Student: The target is a DNA-binding MarR family transcriptional regulator from Frisingicoccus, with this sequence: MENKEIQEEMFRAMFRLKHLNMSGMLKDISIGEYKILEMCSGCPAFDDGEDGASVSGMAAQMRVSAPAVSRLLKGMEGKDYIVRQVDAKDRRNTRVFITETGRAKQEECCEIFQNYTKRVFGRMGEDNMLQLLNLFNQMLGVMEDELKKTEKGDRIC

The starting minibinder has this sequence: SPSLFFQIFLAMFKYAVASYFVDIPEELSKATDEFMIDMMKNQDDVEELRRIAHEFRDYVKKNYPDSQLAIDFSKEMVEIIDSQ

This is the structural model for those sequences.
């Protein structure tokens, strides 16, 4: 059994995945900035019922610090993608609203990713995509069955 | 061990996928690549893995406190190795 060879190939595949430069398809916007545009355009009001996105809410969802979000927002403001307003009820809160320029940019980026996805799926073809899905589901089934065996054995012992 | 490899691989895979949705400074990306390569090169030497993981965790905490993704990844790797 070439377990070490399989492990090396798994690592190589994962490393190739990590280095796909998909964000390089975007112009004048980072992936973090694009995620902020998505959150501002599709995010419902937060629990306080106020319009716009909150900095703290975005930081939590993006898994970065609030200062890091604020730095992205400053650059996005300079590009006219968003506007910031200090919450009149709580000056520690900043509400973020997408502009028409920002919405146009978000739609441009969405189209770029959709076209890339279409080209990839088109070149793979339906048969290959179905085979990949079938193998993935088969692996999940094996993993679930093995967990059931471990739970029963561990709990009895 | 196969179990250790699988735990390391899953942690790295989760990070690789999550990194598509976060801006990563170029220098952090390079340091993370070196860390991943070093971990895989030394997978048969748990004490060396522990040294590498603890050094990376300390490096990230000191130099990139704003990257919660990298902080979480580095802590997870230490936890995996220290459980051995």
């Amino acid at each position: 059994m070439e377990n070490k060879e399989i492990q090396e190939e798994m690592f190589r595949a994962m490393f190739r995945l990590k280095h796909l430069n998909m964000s390089g398809m975007l112009k004048d916007i980072s992936i973090g900035e694009y995620k902020i545009l998505e959150m501002c355009s599709g995010c419902p009001a937060f629990d306080d019922g106020e319009d716009g996105a909150s900095v703290s809410g975005m930081a939590a969802q993006m898994r970065v610090s609030a200062p890091a979000v604020s730095r992205l927002l400053k650059g996005m403001e300079g590009k006219d993608y968003i506007v910031r307003q200090v919450d009149a009820k709580d000056r520690r809160n900043t509400r973020v609203f997408i502009t028409e320029t920002g919405r146009a940019k978000q739609e441009e980026c969405c189209e770029i990713f959709q076209n890339y996805t279409k080209r990839v799926f088109g070149r793979m073809g339906e048969d290959n995509m179905l085979q990949l899905l079938n193998l993935f589901n088969q692996m999940l089934g094996v993993m679930e069955d093995e967990l059931k065996k471990t739970e029963k054995g561990d709990r009895i012992c | 061990s196969p179990s250790l490899f699988f735990q390391i691989f899953l942690a790295m895979f989760k990070y690789a996928v999550a990194s598509y949705f976060v801006d990563i400074p170029e220098e952090l990306s390079k340091a993370t690549d070196e860390f991943m390569i070093d971990m895989m090169k030394n997978q048969d030497d748990v004490e060396e893995l522990r040294r590498i993981a603890h050094e990376f965790r300390d490096y990230v905490k000191k130099n990139y406190p704003d990257s919660q993704l990298a902080i979480d990844f580095s802590k997870e790797m230490v936890e995996i190795i220290d459980s051995q």

Tutor: Every structure and binding outcome here comes from computation, with no experimental measurement behind it.

Student: The first mutant is F5L. Binder F5, in helix 1, rests against target Q7. What happens with leucine there?

Tutor: Predicted affinity falls sharply, so the starting design remains our template, the best design so far and the basis of the next mutant. The calculation finds no reliable placement for the mutated binder, leaving no new contacts to read. Leucine is still hydrophobic, so the size or flat face of the ring may be what matters.

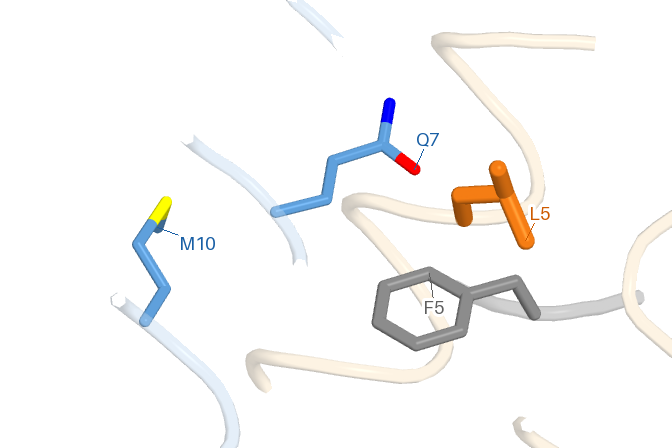
Binder mutation F5L is shown near target Q7 and M10, with the old side chain in gray, the new one in orange and target residues in blue. Only one of the repeated predictions is pictured each time, with dashes for its possible hydrogen bonds; the text follows the consensus of the predictions, so the two can differ.

Student: What about F21E? In helix 1, binder F21 only grazes target I31 and K35.

Tutor: This mutant is a better predicted binder and becomes the template. E21 forms a salt bridge with target K35. The ring probably contributed little, whereas a carboxylate complements the positive charge of the lysine.

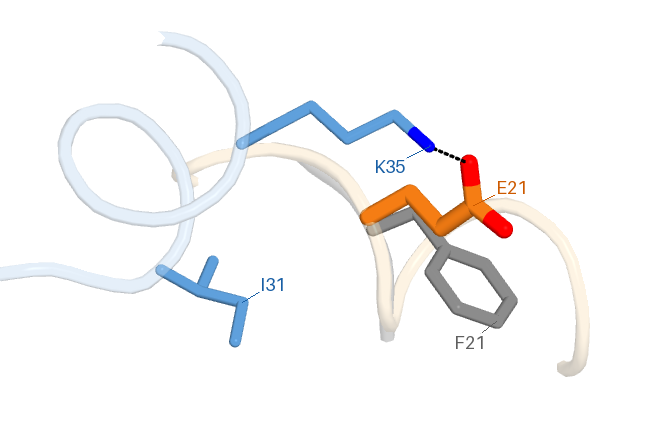
Binder mutation F21E is shown with target I31 and K35.

Student: Next door, in a loop, binder V22 brushes target I31, M62 and V64. How does V22Y fare?

Tutor: Predicted affinity is about the same, and the template keeps valine. The tyrosine hydrogen-bonds to the backbone of target M62 and lies against V64. Elsewhere, though, backbone hydrogen bonds disappear between binder D66 and target S65, and from binder Q68 and L69 to target R63. The gains and losses may cancel.

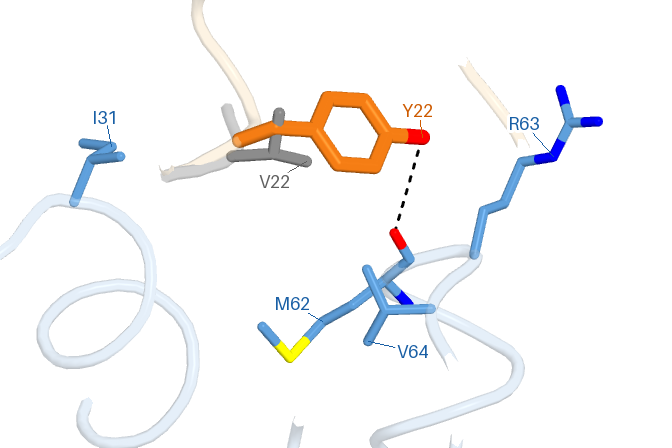
Binder mutation V22Y is shown with target I31, M62, R63 and V64.

Student: Binder D66, also in a loop, sits against target S65, hydrogen-bonds to it through both backbone and side chain, and forms a salt bridge with target R71. What does D66E do?

Tutor: The calculation has no real preference, so D66 stays. Of those contacts, glutamate retains only the backbone hydrogen bond to S65, while binder E21 gains packing against target K35. The aspartate's side-chain interactions appear to be dispensable.

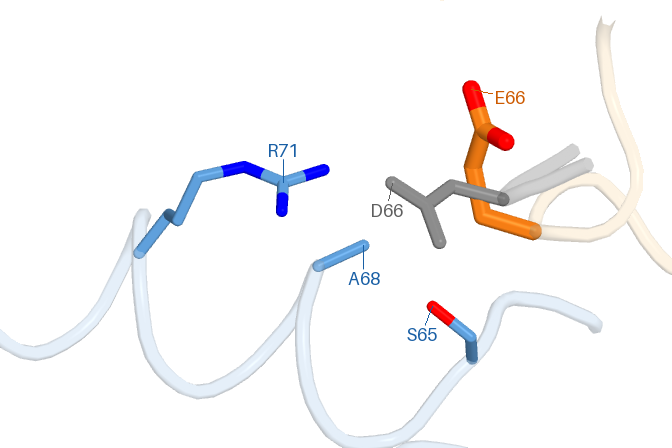
Binder mutation D66E is shown with target S65, A68 and R71.

Student: And D66Y, which puts an aromatic ring in place of that same partner of target S65 and R71?

Tutor: Again predicted binding hardly moves, and the template stands. Y66 keeps just the backbone bond to S65. Binder E21 now rests against target K35 but loses its salt bridge. Together, the mutants at position 66 suggest that this loop can meet the target through its backbone while carrying quite different side chains.

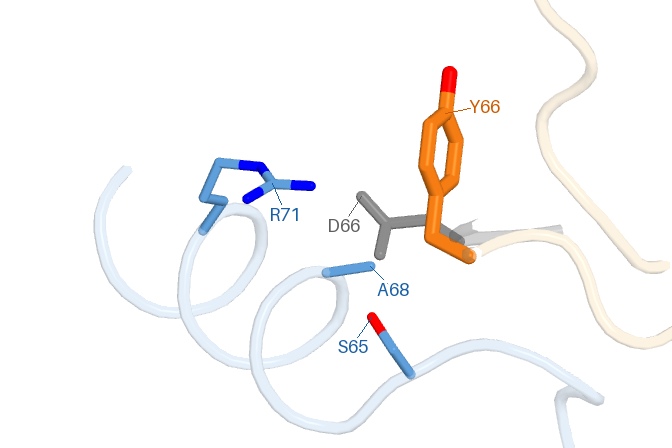
Binder mutation D66Y is shown with target S65, A68 and R71.

Student: Another binder loop residue, D44, makes a salt bridge with target K4. What comes of D44R?

Tutor: There is little change in predicted affinity, and the mutation is not kept. R44 has no consistent contact with the target. Binder Y20 also loses touch with target M22, and binder D72 loses its salt bridge to target R63. Since even reversing the charge is tolerated, the pairing with K4 probably adds little, as is common for salt bridges exposed to water.

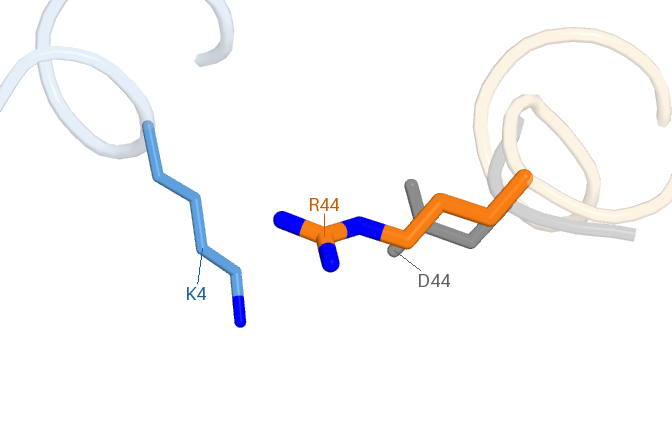
Binder mutation D44R is shown with target K4.

Student: Back in helix 1, binder F6 has no lasting contact with the target in the current template. What is the result of F6Y?

Tutor: Predicted affinity rises, so Y6 joins E21 in the template. The tyrosine settles against target M10. Elsewhere, binder E21 gains packing against target K35, and binder M36 loses its contact with target F15. Fuller coverage of M10 may explain the gain, although the added hydroxyl shows no hydrogen bond to the target.

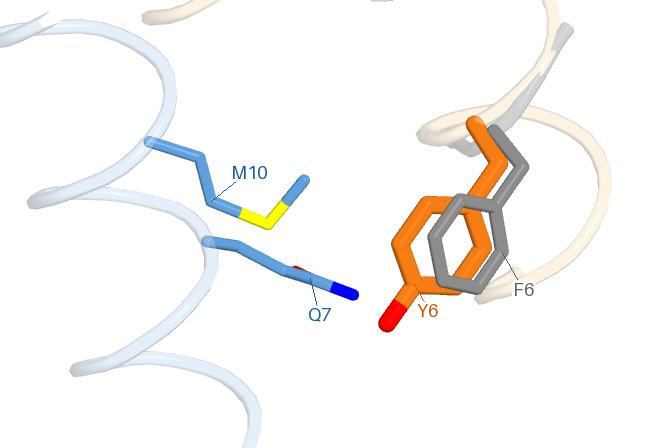
Binder mutation F6Y is shown with target Q7 and M10.

Student: In helix 2, binder D33 lies against target F15, forms a salt bridge with K18 and hydrogen-bonds to H19. How does D33T turn out?

Tutor: It is strongly disfavored by the calculation, and D33 stays. No trustworthy bound arrangement emerges. Threonine is uncharged and has a shorter reach, so it presumably cannot engage target K18 and H19 together. Its branching near the backbone may also suit the helix poorly.

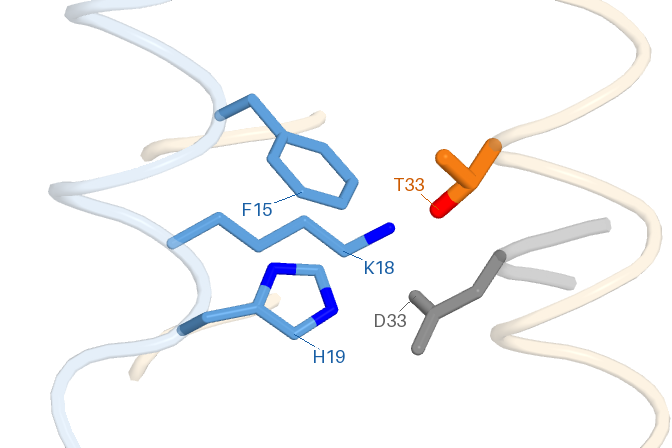
Binder mutation D33T is shown with target F15, K18 and H19.

Student: Binder Y20, in helix 1, hydrogen-bonds to the backbone of target L17 and L20, and nestles among L17, L20 and M22. What about Y20H?

Tutor: Predicted binding is stronger, and this mutant becomes the template. Histidine keeps the hydrogen bond to the backbone of target L17 and the packing against target L20, but gives up the rest. The contacts alone do not explain the improvement. Perhaps a smaller polar ring reaches that backbone with less crowding.

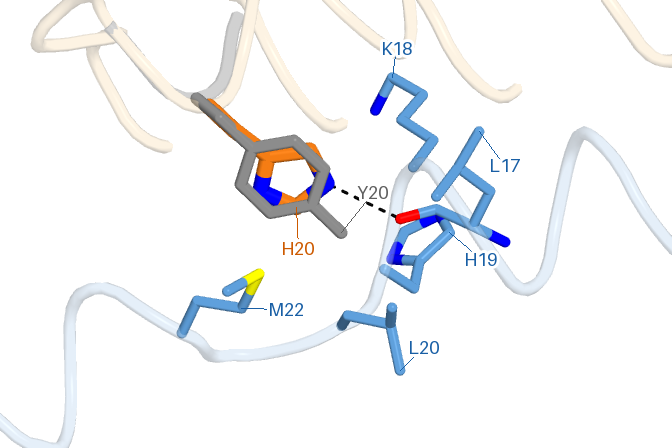
Binder mutation Y20H is shown with target L17, K18, H19, L20 and M22.

Student: Binder D44 still pairs with target K4 from its loop. What happens with D44S?

Tutor: Predicted affinity stays about level, so the template retains aspartate. Serine loses the salt bridge and finds no regular partner on the target. With both a long positive side chain and a small neutral one tolerated, this position seems to contribute little.

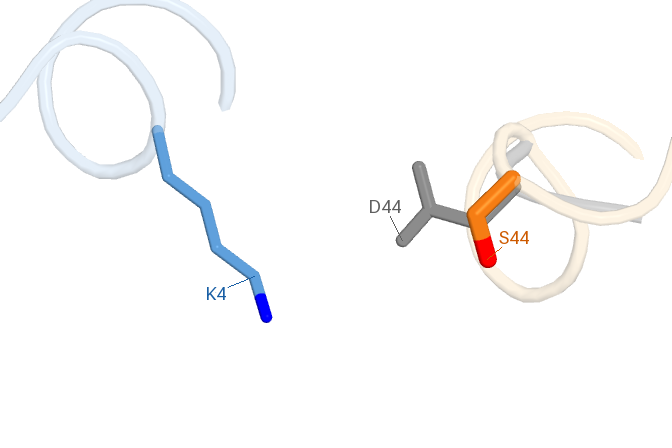
Binder mutation D44S is shown with target K4.

Student: Binder F9, in helix 1, presses against target M10 and M14. How does F9Y compare?

Tutor: It is an equally good predicted binder, more or less, and F9 is retained. Tyrosine preserves the contacts with those methionines and adds a hydrogen bond to the backbone of target M10. That bond may only repay the cost of taking the hydroxyl out of water, leaving the ring to do the same work as before.

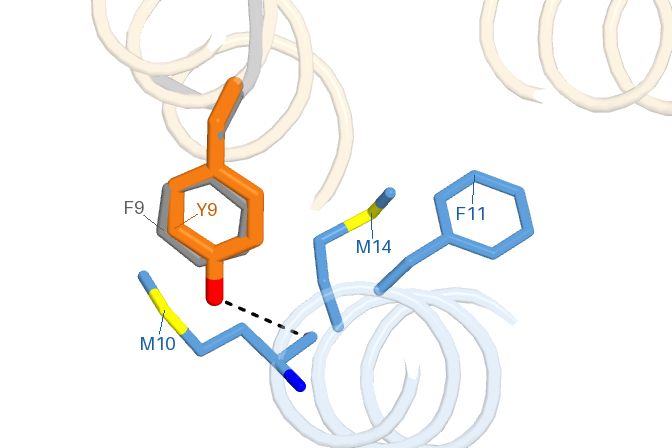
Binder mutation F9Y is shown with target M10, F11 and M14.

Student: Further along helix 1, binder A18 makes only glancing contact with target R63. What does A18W bring?

Tutor: No clear shift in predicted binding, so alanine stays. The tryptophan lies against target R63. Aromatic rings often pair well with arginine, but holding such a flexible side chain in place may cost about as much as the contact provides.

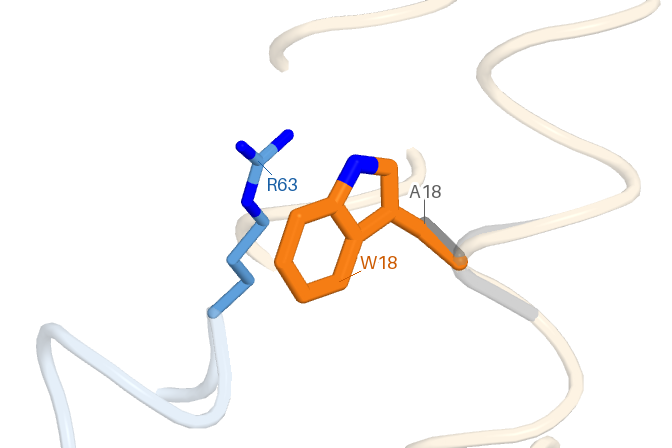
Binder mutation A18W is shown with target R63.

Student: In helix 2, binder I37 leans on target F15. What is the effect of I37S?

Tutor: The calculation neither favors nor disfavors it, and the template is unchanged. Serine only skims target F11 and F15. Giving up most of a hydrophobic contact at so little cost suggests that position 37 is a minor part of the cover over these rings.

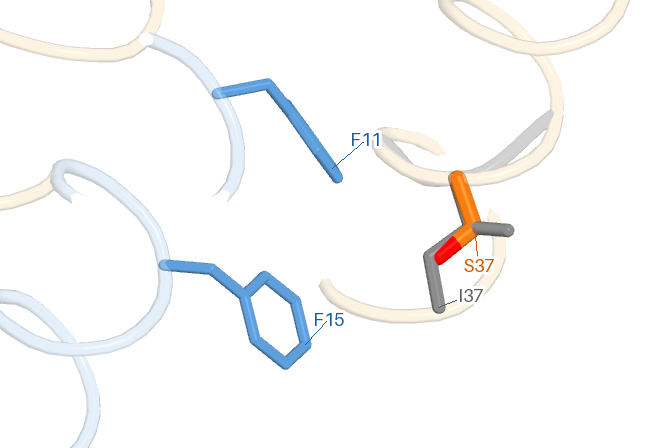
Binder mutation I37S is shown with target F11 and F15.

Student: Binder A16, in helix 1, sits against target M14 and K18. How does A16R do?

Tutor: It is a far poorer predicted binder, so A16 remains. The mutant cannot be placed on the target with any certainty. Alanine probably fits where the two helices approach closely, leaving no room for arginine, which would also bring a positive charge next to target K18.

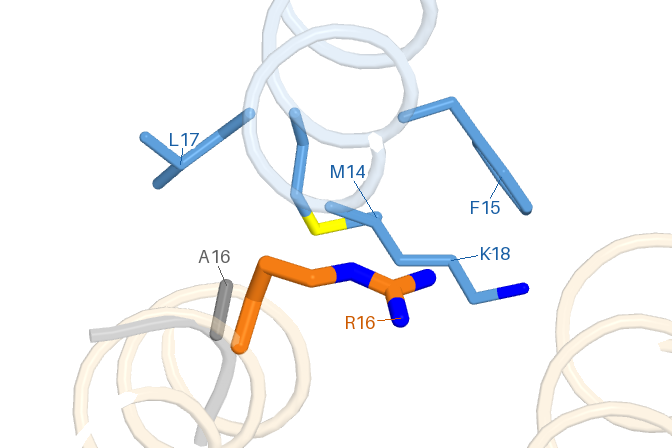
Binder mutation A16R is shown with target M14, F15, L17 and K18.

Student: Binder Y6, in helix 1, now contacts target M10. What follows from Y6R?

Tutor: Predicted affinity is essentially unchanged, and tyrosine stays in the template. Arginine makes no persistent contact with the target, so the packing against M10 is lost without an evident penalty. That weakens the idea that this contact explains the earlier gain from F6Y. The contacts leave the preference at position 6 unexplained.

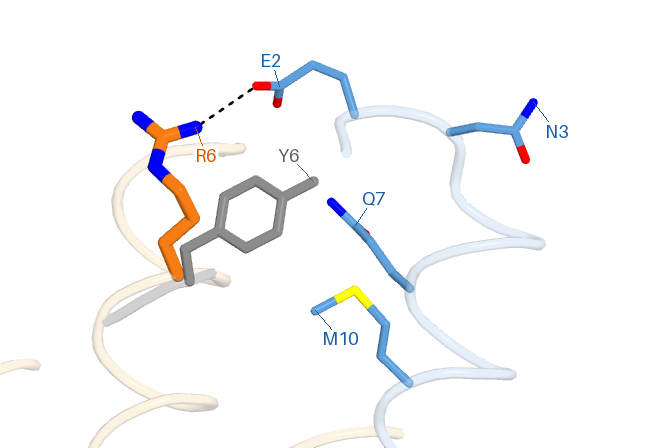
Binder mutation Y6R is shown with target E2, N3, Q7 and M10.

Student: And I37L, at the binder's helix 2 position that touches target F15?

Tutor: Predicted binding is much as before, so I37 is kept. Leucine contacts target F11 instead, and binder H20 gains a hydrogen bond to the backbone of target L20. Isoleucine, leucine and serine all fare similarly, which points to a permissive position.

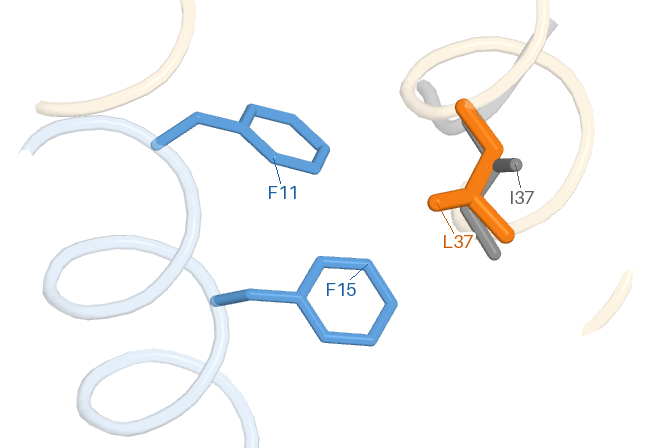
Binder mutation I37L is shown with target F11 and F15.

Student: Which design comes out best overall?

Tutor: The one carrying F6Y+Y20H+F21E. It is a far better predicted binder than the starting design, and its interface is modelled with confidence. Its sequence is: SPSLFYQIFLAMFKYAVASHEVDIPEELSKATDEFMIDMMKNQDDVEELRRIAHEFRDYVKKNYPDSQLAIDFSKEMVEIIDSQ

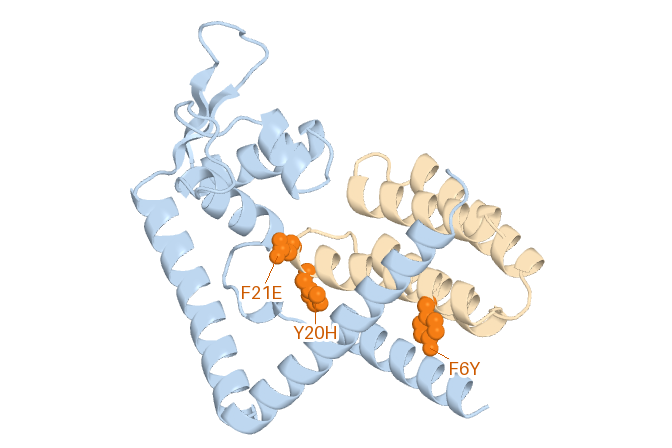
The whole final complex is shown with the target in pale blue, the binder in pale orange and the side chains changed by F6Y+Y20H+F21E as orange spheres.

Student: So what does this target want from a binder?

Tutor: The predictions favor a hydrophobic face laid along the target helix that runs through Q7, M10, F11, M14, F15, L17 and K18. Binder F5, F9, M12, F13, Y15 and A16 supply it from helix 1, with M36 and M40 from helix 2, though several of these are never mutated and their roles rest on modelled contacts alone. The calculation prefers phenylalanine to leucine at position 5, accepts phenylalanine or tyrosine at 9, and favors a small alanine over arginine at 16.

Around that face, it favors well-placed polar groups on the binder: aspartate at 33 for target K18 and H19, histidine at 20 for the backbone of target L17, and glutamate at 21 near target K35. In the model, binder D23 also hydrogen-bonds to target S30, I31 and G32, while the backbone of binder D66, Q68 and L69 meets the target loop at R63 and S65.

Binder positions 37, 44 and 66 tolerate the replacements tried, and position 6 does about as well with arginine as with tyrosine. Larger rings at 18 and 22 add local contacts without raising predicted affinity. What the predictions argue against is trading away the ring of F5, removing the carboxylate of D33, or putting a bulky, positive side chain in place of A16.